Antibody Fv variants against a Mesorhizobium NIPSNAP protein

The target was a NIPSNAP domain-containing protein from Mesorhizobium: MIYELRHYVPIEGMKDKMRERFARDSLPLFRKTGIKLMDFWETPDTGEIWYVVEWPSEEAVKKGWEDFVQTPEWKEIAARTEQDGPLSTSRGIVLKRPDFVKSEWPMPLHVPDHQ

The starting Fv, numbered sequentially along its heavy (H:) and light (L:) chains, was: VH: EVQLVESGGGLVQPGGSLRLSCAASGFKFSSFEMNWVRQAPGKGLEWVGEIQPKVHSGTTHYAESVKGRFTISRDDSKNSLYLQMNSLKTEDTAVYYCARIHGPLMDITSPERKDQPWGQGTTVTVSS VL: DIVMTQTPLSLSVTPGQPASISCKSSQSLKDNNGFDFLNWVLQKPGQSPQRLIYEASKRASGVPDRFSGSGSGTDFTLKISRVEAEDVGVYYCMQTLELVTFGQGTKLEIK

The two are predicted to dock like this:
Amino acid sequence: MIYELRHYVPIEGMKDKMRERFARDSLPLFRKTGIKLMDFWETPDTGEIWYVVEWPSEEAVKKGWEDFVQTPEWKEIAARTEQDGPLSTSRGIVLKRPDFVKSEWPMPLHVPDHQ
Amino acid sequence: EVQLVESGGGLVQPGGSLRLSCAASGFKFSSFEMNWVRQAPGKGLEWVGEIQPKVHSGTTHYAESVKGRFTISRDDSKNSLYLQMNSLKTEDTAVYYCARIHGPLMDITSPERKDQPWGQGTTVTVSS
Amino acid sequence: DIVMTQTPLSLSVTPGQPASISCKSSQSLKDNNGFDFLNWVLQKPGQSPQRLIYEASKRASGVPDRFSGSGSGTDFTLKISRVEAEDVGVYYCMQTLELVTFGQGTKLEIK
């Protein structure tokens, strides 16, 4: 299994809008599209967001995000929420569990179906 | 309509200084990395430098040929990008473009990845 | 610094014929998510640059489908299936993975 750690930094004035989109739109859509969200955090005070996704392989990372952005649901969400430009910058880092760490991630994060 | 408009070009002597401006409209300027690119007469495009959004450090980077002499700044309240050029040399003679060019920091799900607006350019001539 | 090398540096093409431009980078242009940060930019005579292709193979808005990009990692190609008079100009590959670097440019002319 491959893991992706993602880090989002809100654009000035967009912190609440970024938080709202994740809560109401992105996280439910991750569940519907089969993106396995493992855990999700925000940095106190700054409102930066961190989360981990589990992927079957490194090749699956690019395809998974390409498929996500091509969904009709995401196209509608992005058009509505980014009329004034992006809400954040972001980066992802591909990770693997090293052989000296025996613990597995327990379960994907439970995300409510309807918002 | 998205627009970038450069100004401040002109004739200057070697060793002199000049400040270029780029006025942005039609998009949220504060959200984007901004770049300066130049083109010497009869030559190809050369990247000059970048400035990141202030909420993402506001870090600047420069081409080696201009490092220490040029300074990029931005004023998000005026939707403006600036290039301060000091200790000018004849090889700095070029058309200077501002451009919204993004790298890997732009969100991979953002539709703005499709767009790359450029200004019309402003001419700087460094000559005795 | 990532060095971008274009070949050829000049093309003279009969209208209706295909054209192909190669770009090689000194390092992989693939980010952590597998996207190639390679762009193709056209500067028509007397005009500002305009992007034709982003992420190696995706056409920018309004770009005719006779333009196609391919390649990954360090080797990239721009193809024009049928060159038209309006395609005259200088074509640059441009990487945006680490800062920004241009290739030397390929001048396309109609003969």

Every structure and outcome here came from computational prediction, and none was measured at the bench.

1. H:T109→L, in CDR-H3, was predicted to bind worse than the starting design, which remained the current lead. The threonine had sat against a largely aromatic patch formed by target W65, F68, V69 and W74, with its backbone hydrogen-bonded to W74. Leucine might seem a natural match for such greasy surroundings, but this candidate could not be placed reliably on the target, so there were no new contacts to compare. One possible reading is that the patch had too little room for the larger side chain.

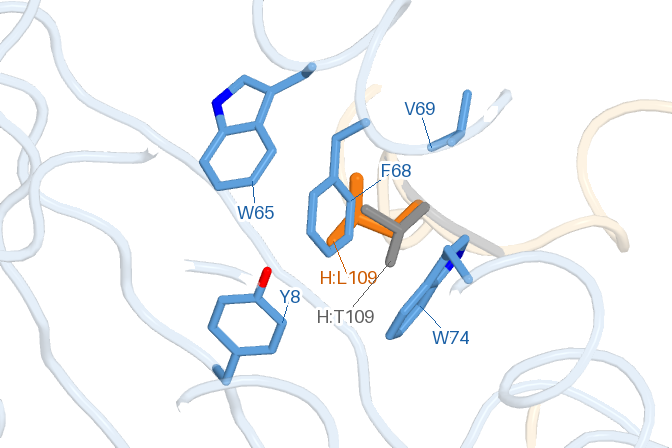
H:T109→L is shown with the old side chain in gray, the new one in orange, and target Y8, W65, F68, V69 and W74 in blue. The close-ups each come from a single predicted structure, whose polar contacts are dashed; the text counts only contacts that most of the models share.

2. L:N33→E, in CDR-L1, was predicted to bind far better and became the current lead. Asparagine had only rested against target V61. Glutamate kept that contact, reached target E4 and G92, and formed a salt bridge with target R6. Lying close to the negative E4 was a potential cost, but pairing with the arginine probably outweighed it. Elsewhere, H:S31 gained contact with target P86, while L:F35 lost contact with target E66.

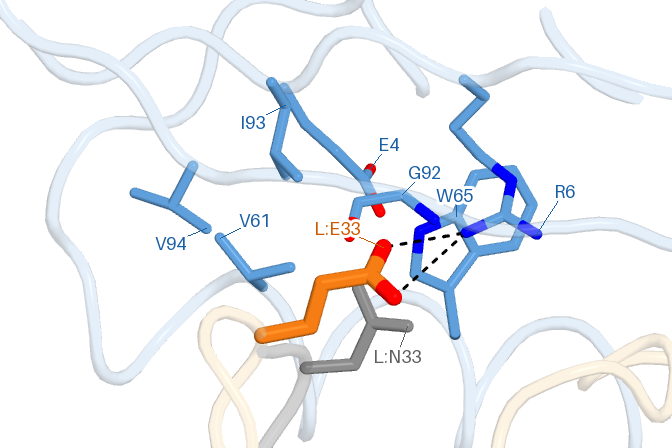
L:N33→E is shown near target E4, R6, V61 and G92.

3. L:N32→M left predicted binding about where it was, and the swap was not kept. This CDR-L1 asparagine had only grazed target I93 and V94. Methionine settled against I93, a reasonable hydrophobic pairing, but L:K58 lost its contact with target E66. The two changes may have offset each other, or neither may have mattered much.

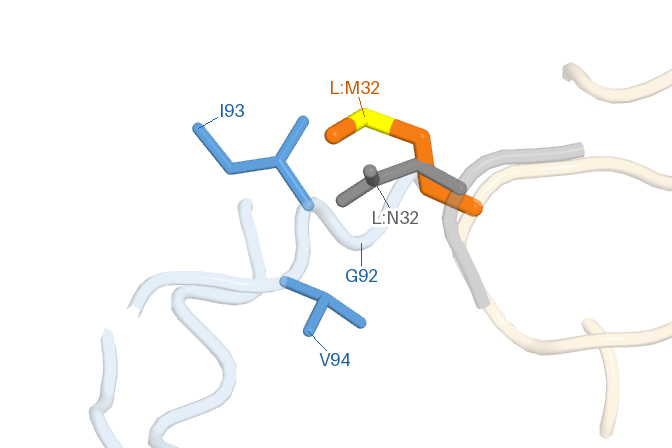
L:N32→M appears beside target G92, I93 and V94.

4. With H:I108→L in CDR-H3, the candidate was predicted to bind about as well as the current lead, which stayed in place. Both side chains lay against target R6 and W65. The two are hydrophobic isomers that branch at different carbons, and this spot seemed indifferent to the distinction.

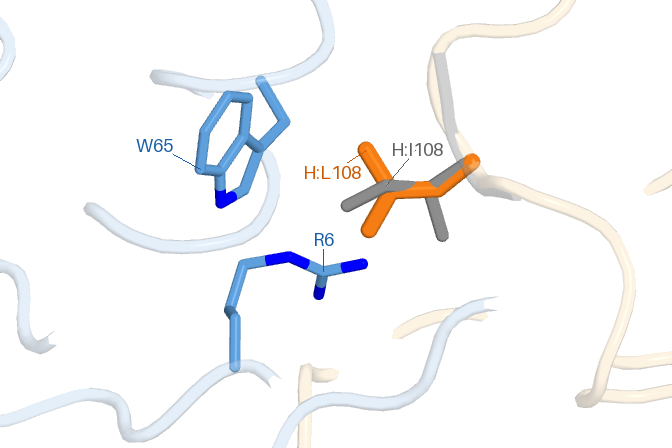
H:I108→L is drawn with target R6 and W65.

5. H:T109→M gave worse predicted binding and was dropped. Methionine touched the same target residues as threonine (W65, F68, V69 and W74) and kept the backbone hydrogen bond to W74, so the contacts did not explain the loss. Together with the leucine result, it suggested that a compact, beta-branched residue suited this patch better than a longer hydrophobic one.

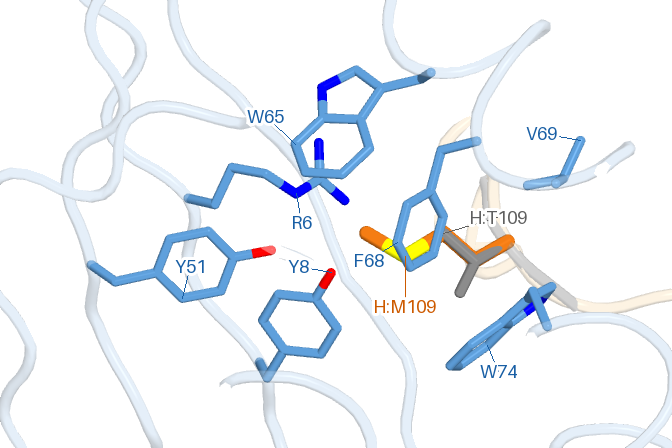
H:T109→M is shown among target residues including W65, F68, V69 and W74.

6. The candidate carrying H:S110→D, in CDR-H3, was predicted to bind far worse, so serine stayed. That serine had made a hydrogen bond to target E82. No dependable bound arrangement emerged for the aspartate version, but the chemistry offered a likely reason. A hydroxyl can donate a hydrogen bond to a carboxylate, whereas a charged aspartate side chain cannot and would tend to repel it.

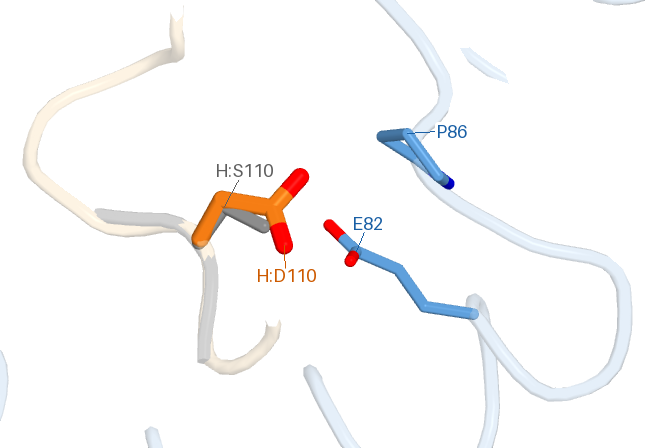
H:S110→D appears with target E82 and P86.

7. L:E33→R was predicted to bind worse than the current lead and was set aside. Arginine still touched target V61 and G92, but it lost the contact with target E4 and replaced the salt bridge to target R6 with two neighboring positive charges. R6 also changed partners on the heavy chain, forming a salt bridge with H:D107 and losing contact with H:I108. That new pairing apparently did not compensate. Although the target offered both charges near L:33, the basic R6 seemed to set the preference.

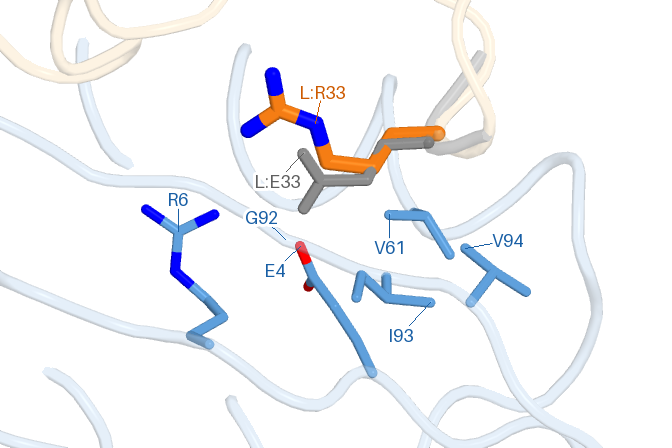
L:E33→R is drawn alongside target E4, R6, V61 and G92.

8. Predicted binding was far worse with L:F35→Y, in CDR-L1, and phenylalanine was retained. Either ring lay against target K62, so the local contact gave no explanation. The losses appeared on the heavy chain, where H:S31 parted from target P86 and H:V55 from target V9 and I11. The added hydroxyl may have shifted how the whole Fv sat on the target, a sizeable consequence for a swap usually considered conservative.

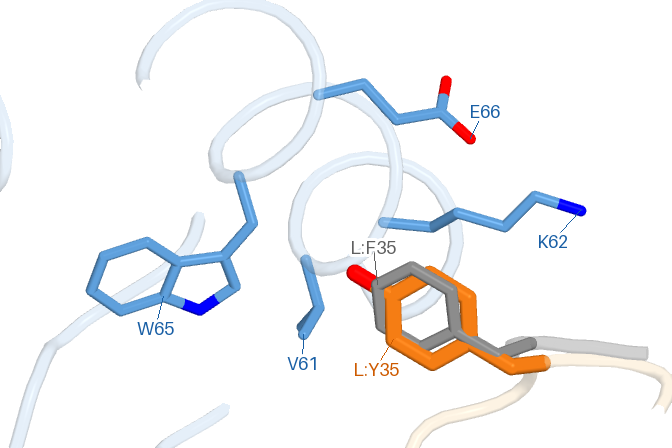
L:F35→Y is shown with target V61, K62, W65 and E66.

9. H:P111→R/L:E33→K was predicted to bind far worse, and neither swap was carried forward. In the current lead, the CDR-H3 proline rested on target A78 and the glutamate paired with target R6. The modelled complex was too uncertain to assign contacts to either new residue. Lysine would presumably face the same repulsion as arginine had at L:33, and removing proline could have loosened CDR-H3, but the two effects could not be separated.

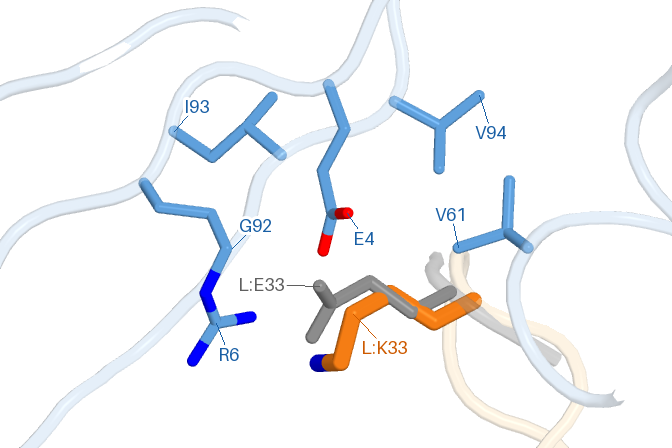
The L:E33→K swap is pictured near target E4, R6, V61 and G92.

10. The candidate with H:P53→L, in CDR-H2, was predicted to bind better and took over as the current lead, with L:E33 still in place. Proline had made no consistent contact with the target, whereas leucine reached target I11. Covering more of that hydrophobic loop residue was the simplest explanation, though freeing the backbone from the proline ring might also have helped.

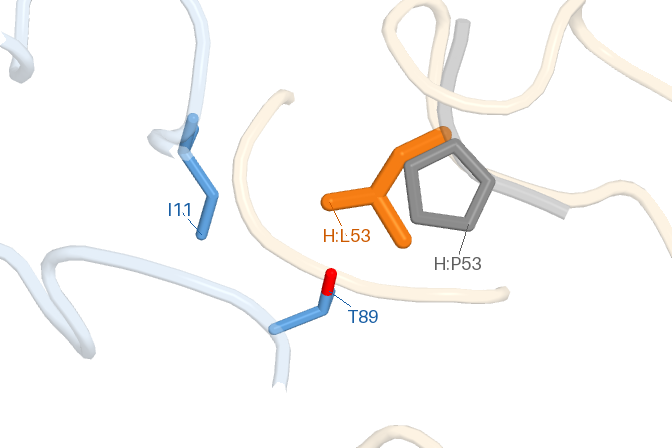
H:P53→L appears with target I11 and T89.

11. For H:M106→K/L:E33→Y, predicted binding was far worse, leaving the current lead unchanged. The CDR-H3 methionine had only brushed target P86 and S90. The glutamate had been more involved, bridging to target R6, touching V61 and G92, and hydrogen-bonding to the G92 backbone. This candidate yielded no trustworthy binding geometry. Tyrosine could not supply the negative charge for R6, which was a plausible cause, but the new lysine might have contributed too.

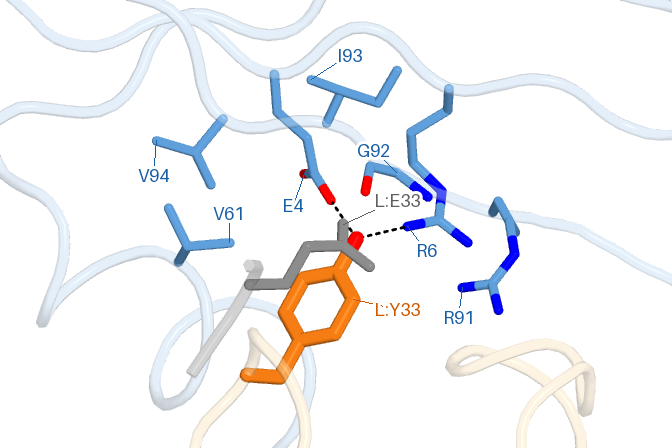
The L:E33→Y swap is shown among target residues including E4, R6, V61 and G92.

12. L:E33→L/L:G34→E was predicted to bind worse and was not adopted. Leucine lay against target E4 and G92, but gave up the R6 salt bridge, the V61 contact and the hydrogen bond to the G92 backbone. Next door, glycine had been in marginal contact with target K62, and its glutamate replacement ended up near the similarly charged target E58. The lost attraction, the added repulsion or both could have been responsible.

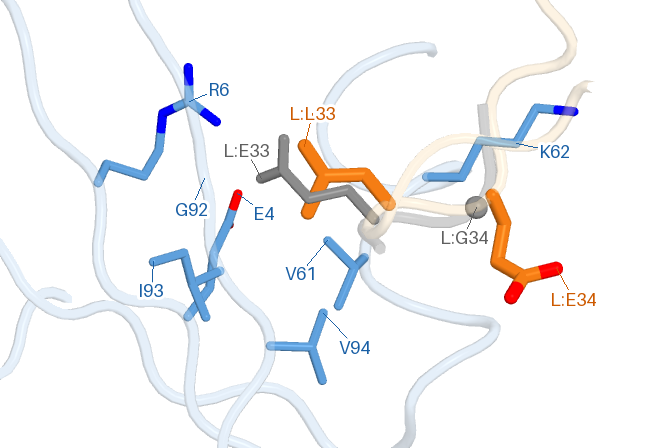
L:E33→L/L:G34→E is drawn with target E4, R6, V61, K62 and G92.

13. H:I108→L, now in the background containing H:L53, made no appreciable difference to predicted binding, and isoleucine stayed. Contacts with target R6 and W65 were again preserved. Agreement across two backgrounds supported the idea that either isomer could fill this position.

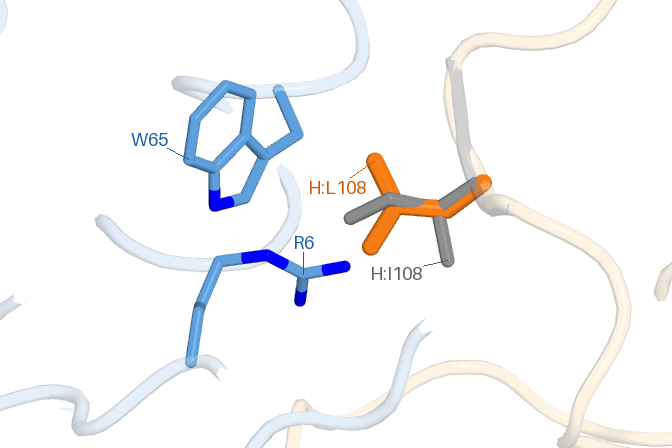
H:I108→L is pictured beside target R6 and W65.

14. H:E112→A/L:L29→V was predicted to bind better, making this candidate the current lead. The CDR-H3 glutamate had lain against target G85 and P86, while alanine only skimmed P86. Neither leucine nor valine at L:29, in CDR-L1, made a persistent target contact. Elsewhere, H:K28 exchanged its contact with target M14 for a hydrogen bond between its backbone and that of target D84. L:N32 gained a hydrogen bond to the backbone of target V94, although L:E55 came close to the negative target E66. Removing an acid near the target's E82 and D84 may have eased repulsion, since H:E112 had been close to E82 in the starting design. Valine might also have adjusted CDR-L1 from within. Neither swap was tried alone, so neither could take the credit.

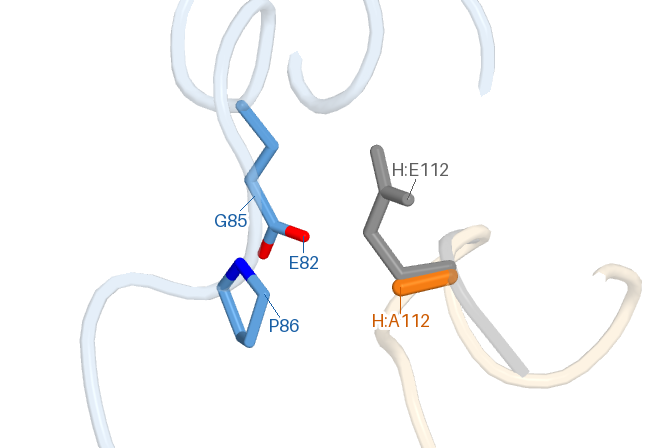
The H:E112→A swap is shown with target E82, G85 and P86.

The best design overall was candidate 14, which carried H:P53→L/H:E112→A/L:L29→V/L:N33→E. It was predicted to bind far better than the start, and its interface was modelled with confidence.

Its sequence was: VH: EVQLVESGGGLVQPGGSLRLSCAASGFKFSSFEMNWVRQAPGKGLEWVGEIQLKVHSGTTHYAESVKGRFTISRDDSKNSLYLQMNSLKTEDTAVYYCARIHGPLMDITSPARKDQPWGQGTTVTVSS VL: DIVMTQTPLSLSVTPGQPASISCKSSQSVKDNEGFDFLNWVLQKPGQSPQRLIYEASKRASGVPDRFSGSGSGTDFTLKISRVEAEDVGVYYCMQTLELVTFGQGTKLEIK

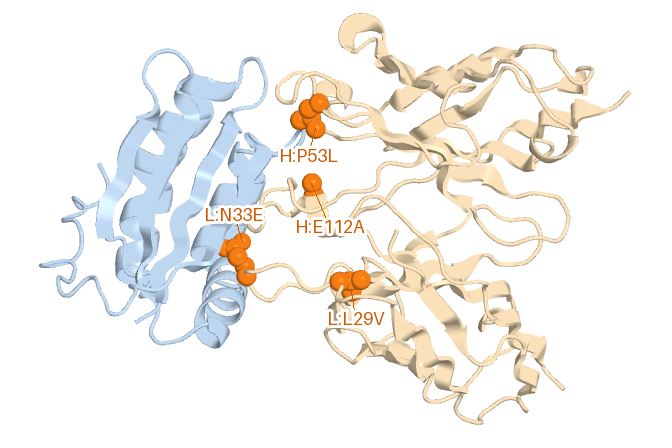
The whole final complex is shown with the target in pale blue, the binder in pale orange, and side chains that differ from the start as orange spheres.

Against this target, the predictions most clearly favored glutamate at L:33, where it could pair with target R6. In CDR-H3, they favored compact threonine at H:109 against the target's W65, F68, V69 and W74, and hydrogen-bonding serine at H:110 facing E82. Isoleucine and leucine served about equally at H:108. Around that core, the preferred residues were hydrophobic leucine at H:53 on target I11 and phenylalanine at L:35 on target K62. Alanine at H:112 and valine at L:29 were supported only as a pair.

The final model also had hydrogen bonds from H:H56 to target T89 and from H:L105 and H:D107 to target S90. Salt bridges linked H:K54 to target E12, H:D107 to target R21 and L:K58 to target E66. Those binder positions were never varied, so their side-chain preferences remained untested.

The predictions argued against a positive charge at L:33, an acid at H:110, longer hydrophobic side chains at H:109 and tyrosine at L:35. Above all, they favored keeping the salt bridge from L:E33 to target R6, because every candidate that gave it up, with or without a second swap, was predicted to bind worse.